User: How does this 64-residue minibinder sit on its target, an ADF-H domain-containing protein from Neoptera?

Target: MSSHNVNVCDITDDVKEVLKKFRFQKHTTNSALILKVNREKQTLEVDEELENVELEDLQDTLPSHQPRFIVYSYKLEHDDGRVSFPMCFIFYTPRDAHMELQVMYAGTQRALAAAVGAPRLLEVREIDELTADWLQEKLKK

Starting design: QRVRRRGARDERRLELEELPDGDHMTAAEMMALFRRILAKRGGQMSRREILELYLLMLRLLAEQ

Backbone model:
Amino acid sequence: MSSHNVNVCDITDDVKEVLKKFRFQKHTTNSALILKVNREKQTLEVDEELENVELEDLQDTLPSHQPRFIVYSYKLEHDDGRVSFPMCFIFYTPRDAHMELQVMYAGTQRALAAAVGAPRLLEVREIDELTADWLQEKLKK
Amino acid sequence: QRVRRRGARDERRLELEELPDGDHMTAAEMMALFRRILAKRGGQMSRREILELYLLMLRLLAEQ
């Protein structure tokens, strides 16, 4: 695979292993893996790993003025009673974050998408937009 | 079990103390950041990837 994607921050082997475990474990609740940029090292690192957490509750956990990447196992109940756990990849980038951080996260998002096999991340620019309703609308498209 | 922690929030806030919130970055400051990124990772980037970083930075400047 060509490495044409910009990669401002390195995704270290430790983080790749955590991503792999999170993506392939059997999830039974809404779960989140939150990644942050280490500006000085120019690397991604794990910020938090949470179980049984709603997107609305993540609003209390996320910083108000810094971006984050969120890998979310979403418990989706279908009209016919089936339950599935689509893996959602979210880029939270608040408009008032410092521009250096915005550059470093945005410059890393394509490399992260490639690492997790996603075509792109779902962008959120305002923290109050991060809700289950918002995610359901994104999944319908 | 879901876990809600103050400690994680405290660590995130400490990271922010080095960068002021909401500041506009001048073109000169953006170019300095571009050079700093290239100094650390430019040897591992193709010419196309370097151009893509530059275009990303121009887009963000235009949006601020």

Expert: All structures and outcomes here are computed predictions, untested by experiment. The binder's second and third helices lay Met30, Leu33, Met57 and Leu60 against a target helix around Met99 and Val103. The loop after the binder's first helix runs past target His65, Asp96 and His98. Binder Ile37 and Arg41 meet the target's N-terminal loop at Val8, while binder Arg5 and Arg12 form salt bridges with an acidic target strand.

User: What does Arg12→Val do in the binder's first helix?

Expert: It ranks worse than the start. Arginine pairs with target Asp47, which a short, neutral valine cannot do. That may explain the loss, but the variant cannot be placed reliably.

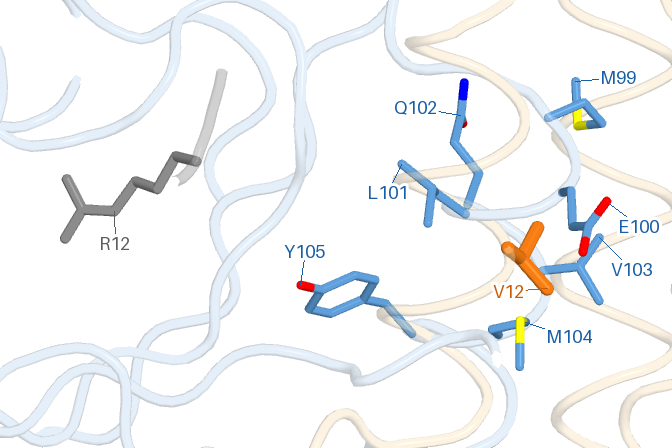
Arg12→Val is overlaid on the earlier pose, with the old side chain gray, the new one orange and target Met99 through Tyr105 blue. Each close-up shows one of several predicted models, with close polar atoms joined by dashes; the text goes by what most predictions agree on, which may be fewer bonds.

User: And Arg2→Lys near the binder's N-terminus, with Leu33→Val in its second helix?

Expert: Predicted binding is essentially unchanged, so the start remains the incumbent. Position 2 has little target contact either way. The shorter valine keeps target Glu100 but loses Val103. The binder shifts, and new contacts, including a salt bridge from its Glu52 to target Arg110, may compensate.

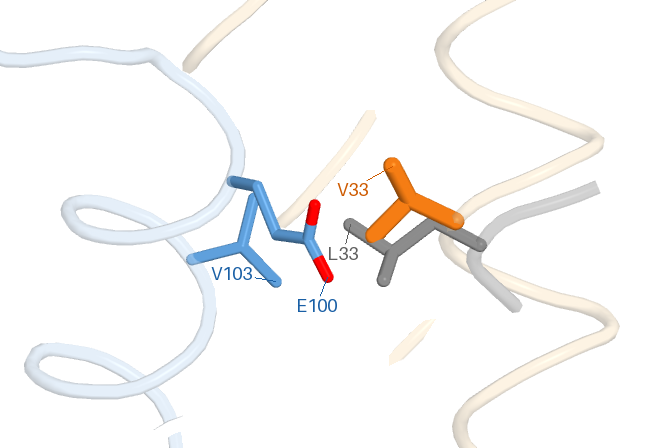
Leu33→Val is shown with target Glu100 and Val103.

User: What about Asp23→Gly in the loop after the first helix?

Expert: This is a large predicted gain, and the variant becomes the incumbent. Aspartate has no stable partner, whereas glycine forms a backbone-to-backbone hydrogen bond with target Met99. Binder Leu19 also gains target Glu100, and binder Met25 gains target His98. Glycine's small size and conformational freedom probably let the loop settle against the start of the target helix.

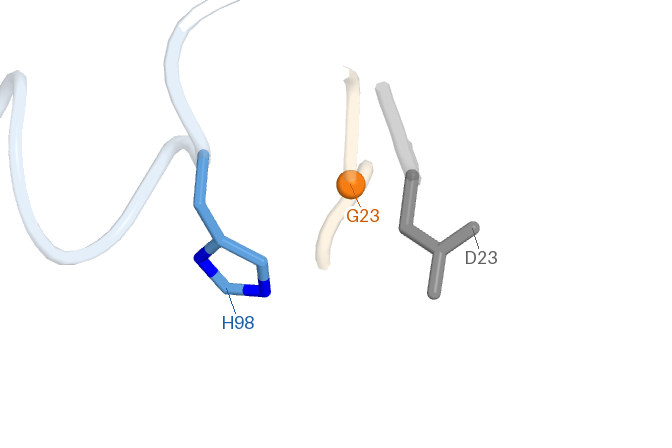
Asp23→Gly is shown with target His98.

User: With Gly23 kept, how do Asp21→Glu in that loop and Leu53→Ile in the third helix fare?

Expert: The modelled interface deteriorates sharply. Glutamate adds a hydrogen bond to the existing contact with target His65, and isoleucine reaches target Val8 as well as Val6. However, the bond between binder Gly23 and target Met99 disappears. That may outweigh the additions, though neither mutation can be blamed alone.

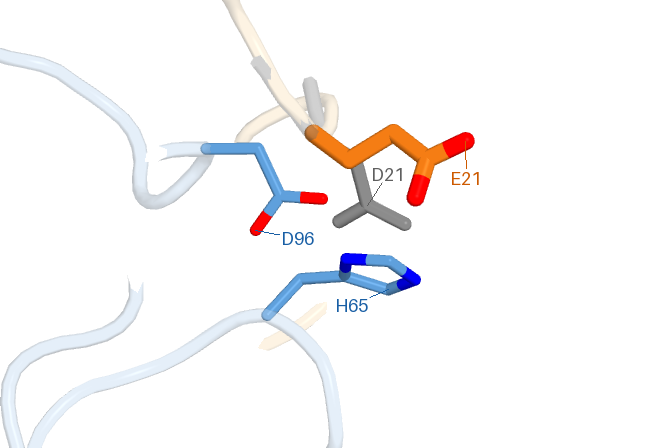
Asp21→Glu is shown with target His65 and Asp96.

User: What happens with Leu56→Phe in the third helix?

Expert: It ranks far worse. Leucine rests against target Ala106, and phenylalanine touches both that residue and target Gln102. The contacts do not explain the loss, although a rigid ring may fit this surface less comfortably.

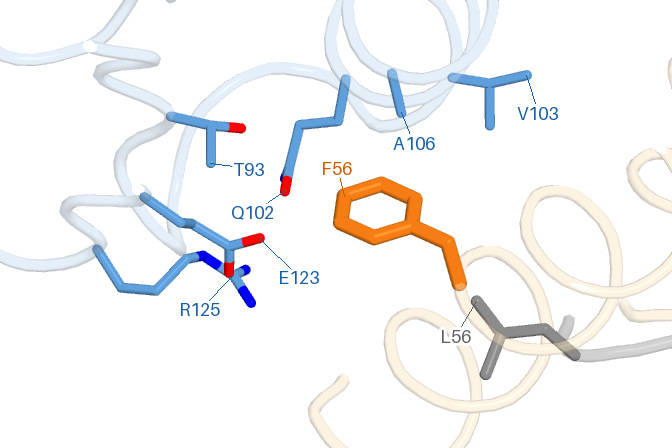
Leu56→Phe is overlaid in the new pose, with target residues including Gln102, Val103 and Ala106.

User: And the loop mutations Pro20→Tyr and Asp21→Thr together?

Expert: Predicted binding is reduced. Tyrosine keeps proline's contact with target His98 and adds a hydrogen bond, while threonine stays against target His65. But binder Leu19 loses target Arg39, His98 and Glu100, suggesting that the pair disturbs the neighbouring packing.

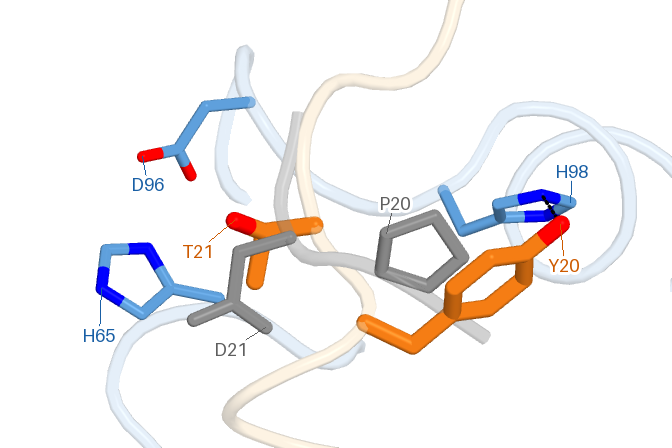
Pro20→Tyr and Asp21→Thr are shown with target His65, Asp96 and His98.

User: How does Arg41→His in the second helix compare?

Expert: It is far inferior by the score. Arginine hydrogen-bonds to the backbone of target Asn7 and lies along Val8 and Asp10. Histidine instead bonds to target Gln42 and the Val8 backbone. Shorter and mostly neutral, it probably cannot match arginine's reach along this loop.

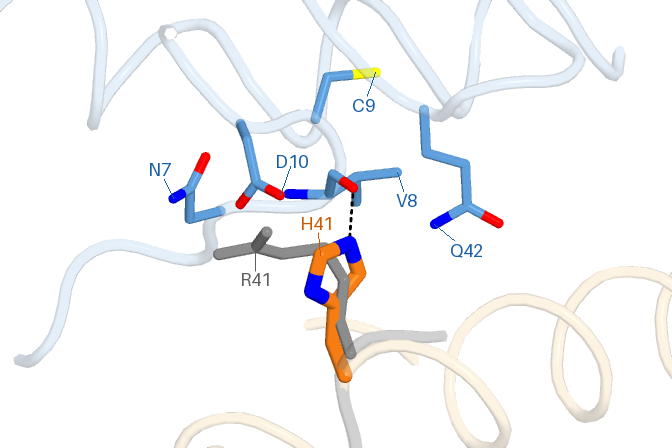
Arg41→His is shown with target Asn7 through Asp10 and Gln42.

User: What about Asp21→Pro in the loop, with Leu60→Tyr in the third helix?

Expert: Predicted binding is improved, and both mutations carry forward. Proline keeps the contact with target His65 and may stiffen the loop. Tyrosine retains leucine's contacts with target Met99, Gln102 and Val103 and extends to Ala106, covering more of that helix. Either mutation, or both, could be responsible.

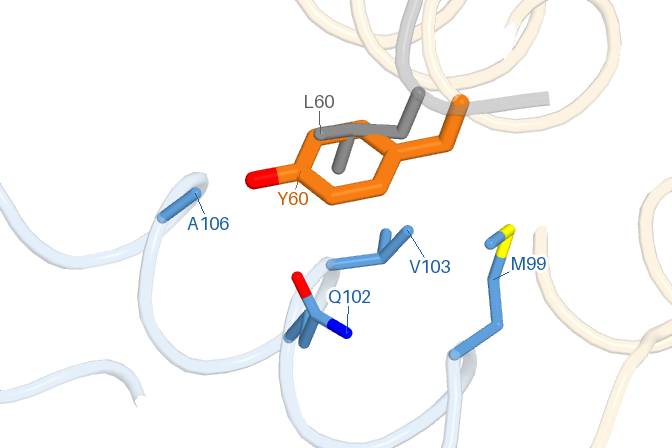
Leu60→Tyr is shown with target Met99, Gln102, Val103 and Ala106.

User: What does Glu15→Phe do in the first helix?

Expert: It brings a large predicted loss. Glutamate only grazes target Gln66, and the variant has no dependable placement. A bulky hydrophobic ring may suit these polar surroundings poorly, but the contacts leave the cause open.

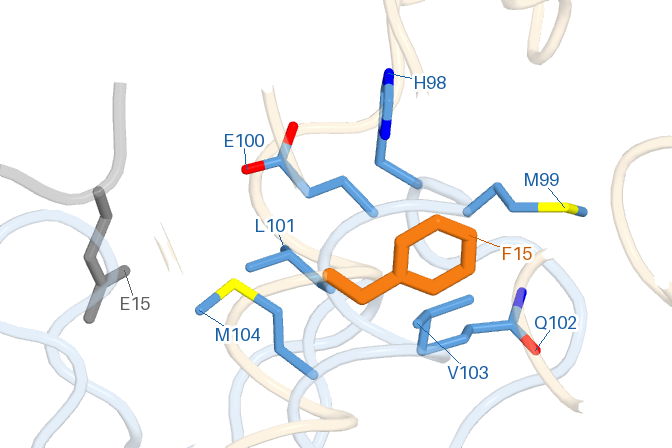
Glu15→Phe is overlaid on the earlier pose, with target His98 through Met104.

User: And Arg6→Ile in the binder's N-terminal loop?

Expert: It ranks about level, and the incumbent stays. Arginine has no lasting contact, while isoleucine touches target Glu49 and Glu51 and makes a backbone hydrogen bond with the former. Extra contacts do not necessarily raise the ranking.

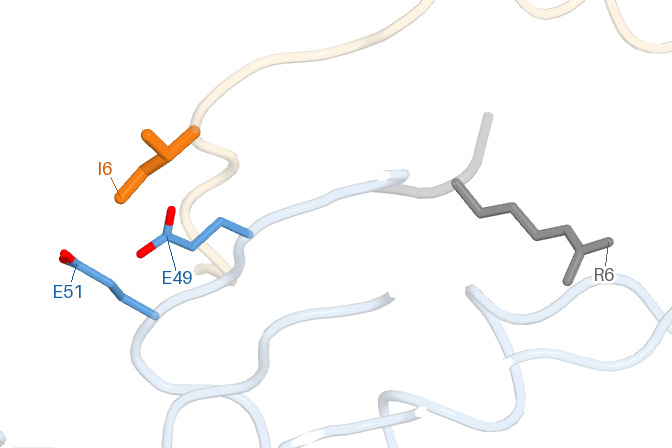
Arg6→Ile is overlaid in the new pose, with target Glu49 and Glu51.

User: How does Arg9→Ala in the first helix fare?

Expert: Predicted binding is about the same, so the mutation is not kept. Alanine gives up a salt bridge with target Asp47 but also removes a positive charge near target Arg68. The lost attraction and relieved repulsion may cancel.

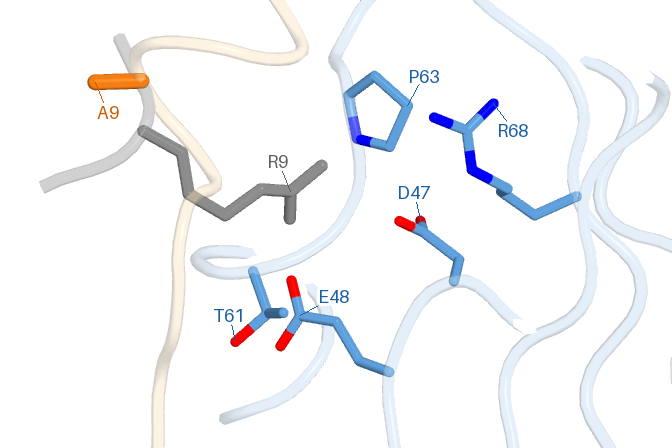
Arg9→Ala is shown with target residues including Asp47, Glu48 and Arg68.

User: What about Arg6→Pro?

Expert: There is no clear predicted gain or loss, and arginine stays. Neither residue holds a contact with the target. Together with the isoleucine variant, this suggests a tolerant position.

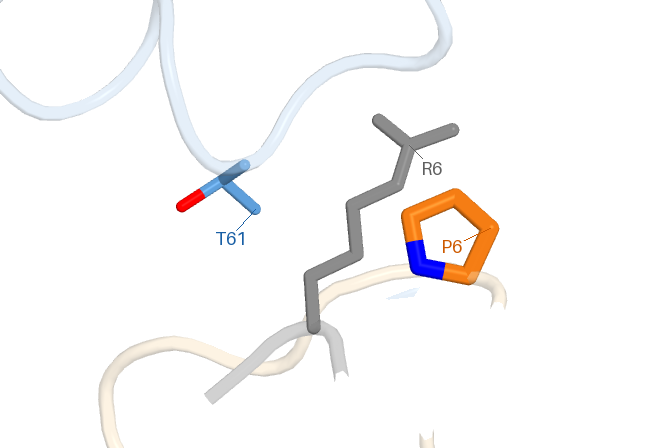
Arg6→Pro is overlaid in the new pose, with target Thr61.

User: What happens with Leu19→Glu, just after the first helix?

Expert: The variant ranks worse. Leucine nestles against target Arg39, His98 and Glu100, whereas glutamate hydrogen-bonds to target Gln66 instead. The binder moves, and its Gly23 loses the bond to target Met99. Leucine's nonpolar bulk probably helps seat the loop where a negative charge near target Glu100 would be unwelcome.

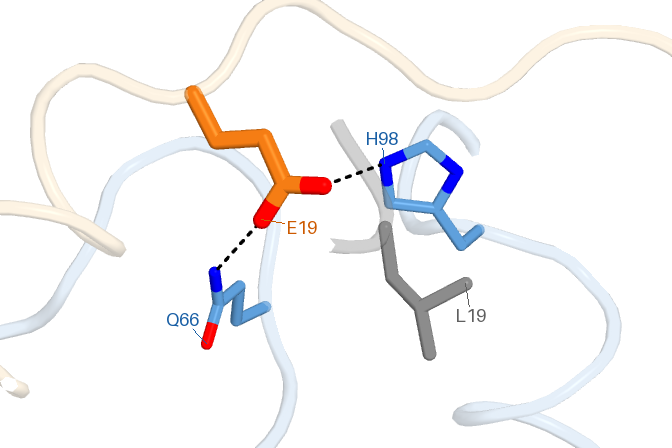
Leu19→Glu is overlaid in the new pose, with target Gln66 and His98.

User: And Leu53→Phe with Tyr60→Phe, both in the third helix?

Expert: Predicted binding is greatly reduced. Position 53 goes from brushing target Val8 to lying against Val6 and Val8, while position 60 keeps the same partners without its hydroxyl. The pose changes, and binder Glu52 loses its salt bridge with target Arg110. Added bulk at 53 may displace the helix, but the two mutations' effects cannot be separated.

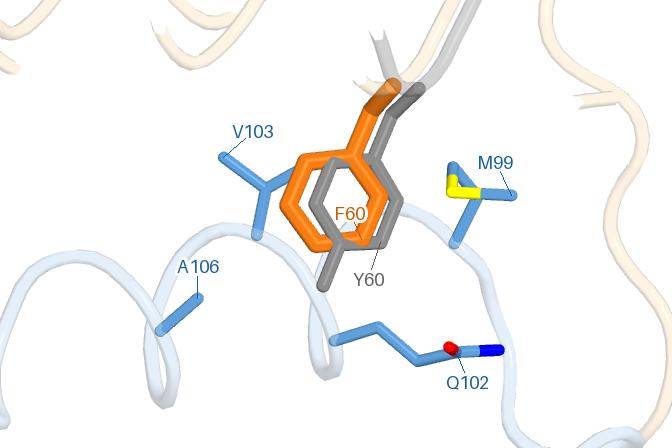
Tyr60→Phe is shown with target Met99, Gln102, Val103 and Ala106.

User: How does Arg41→Ile compare?

Expert: The modelled interface deteriorates greatly. Isoleucine keeps only target Val8, losing the hydrogen bond to the Asn7 backbone and the salt bridge that the incumbent makes with target Asp10. The binder also shifts. As with histidine, the likely problem is the absence of a long, positively charged hydrogen-bond donor.

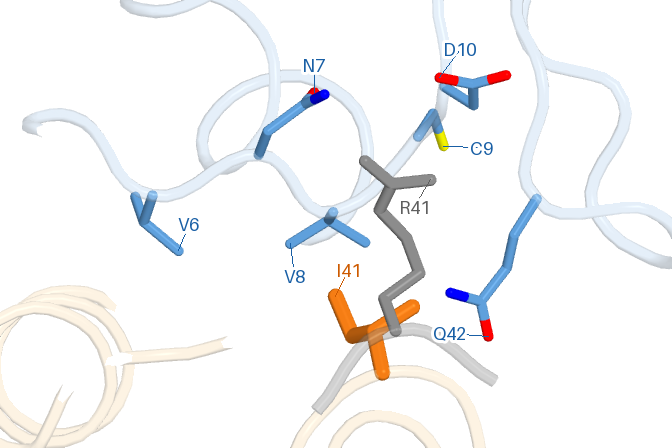
Arg41→Ile is shown with target Val6 through Asp10 and Gln42.

User: What does the loop mutation Pro21→Lys do?

Expert: It is inferior by the score. Both residues touch target His65, so the contacts offer no explanation. Proline may hold a useful loop shape that flexible lysine does not.

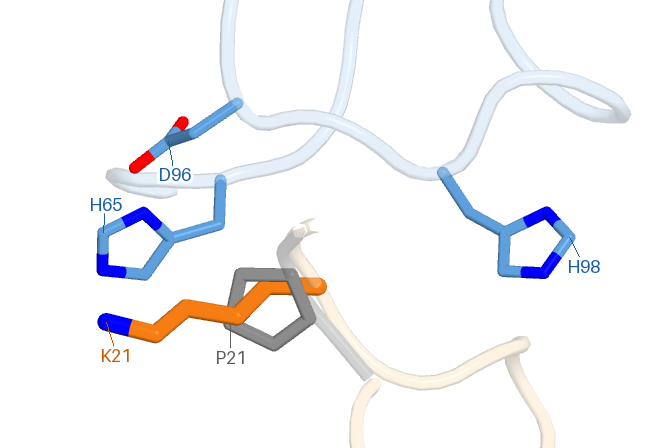
Pro21→Lys is shown with target His65, Asp96 and His98.

User: And Leu14→Arg in the first helix?

Expert: It ranks better and becomes the incumbent. Neither side chain steadily contacts the target, so the effect appears indirect. The binder repositions, its Glu11 and Arg12 gaining salt bridges with target Lys36 and Asp47, respectively. Arginine may suit an exposed site better than leucine and favor this placement of the helix.

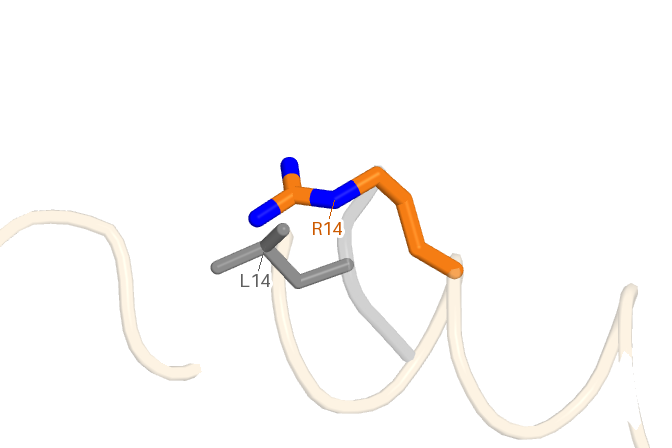
Leu14→Arg is overlaid in the new pose, with no target residue near enough to draw.

User: What about His24→Tyr, in the loop beside Gly23?

Expert: The result is a predicted loss. Histidine only skims target His98, and tyrosine finds no stable partner. The pose shifts, and binder Glu11 and Arg12 lose their bridges to target Lys36 and Asp47, so the cost may arise away from the mutation.

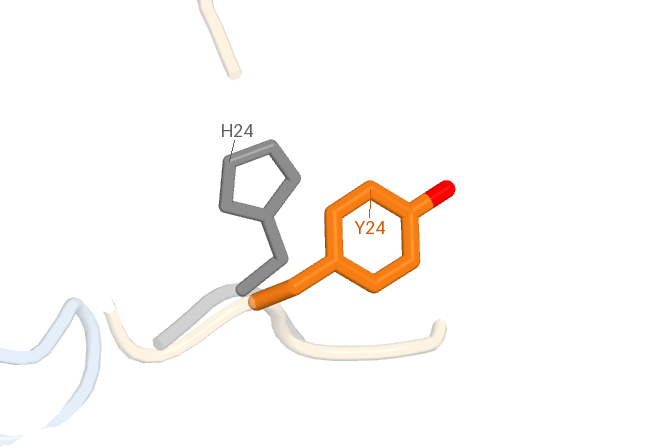
His24→Tyr is shown with no target residue in drawing range.

User: How does Ile37→Asp in the second helix fare?

Expert: It ranks far worse. Isoleucine makes a hydrophobic contact with target Val8, and the variant's position on the target is uncertain. Aspartate probably removes that packing and puts a charge where shedding water is costly.

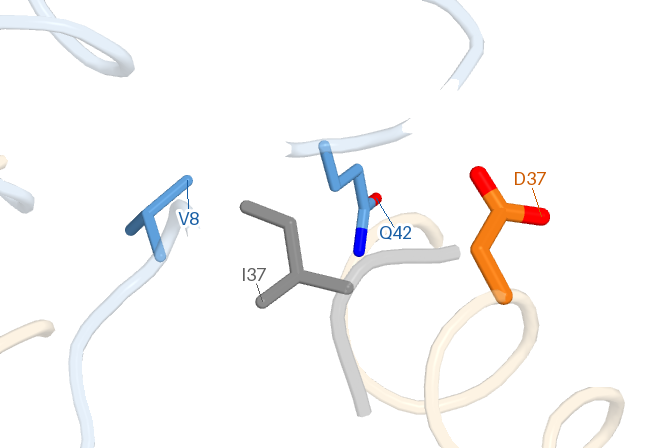
Ile37→Asp is overlaid on the earlier pose, with target Val8 and Gln42.

User: Which design ranks best overall?

Expert: The one carrying Leu14→Arg, Asp21→Pro, Asp23→Gly and Leu60→Tyr. It is far superior to the start by the score, and its interface is predicted with confidence.

Its sequence is: QRVRRRGARDERRRELEELPPGGHMTAAEMMALFRRILAKRGGQMSRREILELYLLMLRYLAEQ

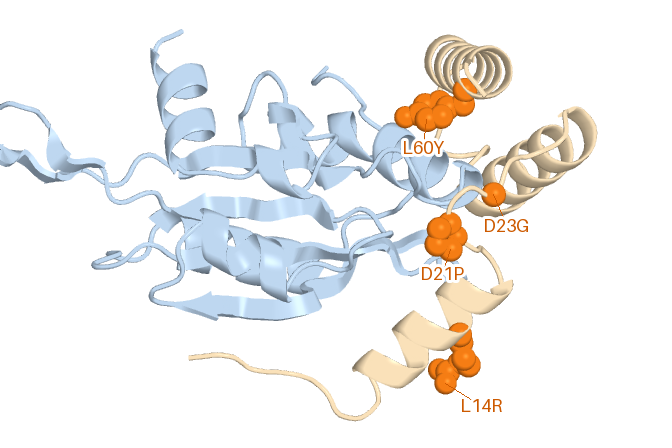
The whole complex shows the target in pale blue and the binder in pale orange, with side chains that differ from the start as orange spheres.

User: What does this target want from a binder?

Expert: The predictions favor a loop that fits closely against target Asp96 through Leu101. In the binder, that means nonpolar Leu19, proline rather than lysine at 21, and above all Gly23, whose backbone bonds to target Met99. At the target's N-terminal loop, they favor hydrophobic binder Ile37 against Val8, and long, positive binder Arg41 reaching Asn7 and Asp10.

The target helix from Met99 to Ala106 is covered by binder Met30, Leu33, Leu56, Met57 and Tyr60, a largely hydrophobic surface, although tyrosine's benefit is not isolated. Around it, binder Glu11, Arg12, Glu15 and Glu52 complement the charges of target Lys36, Asp47, Arg39 and Arg110, respectively. Binder Arg14 seems to help indirectly, while positions 6 and 9 tolerate the replacements tried.

The predictions disfavor acidic residues at binder positions 19 and 37, shorter replacements for Arg12 and Arg41, phenylalanine at 15 or 56, and tyrosine at 24. They also favor preserving the loop's fit over adding contacts at its expense.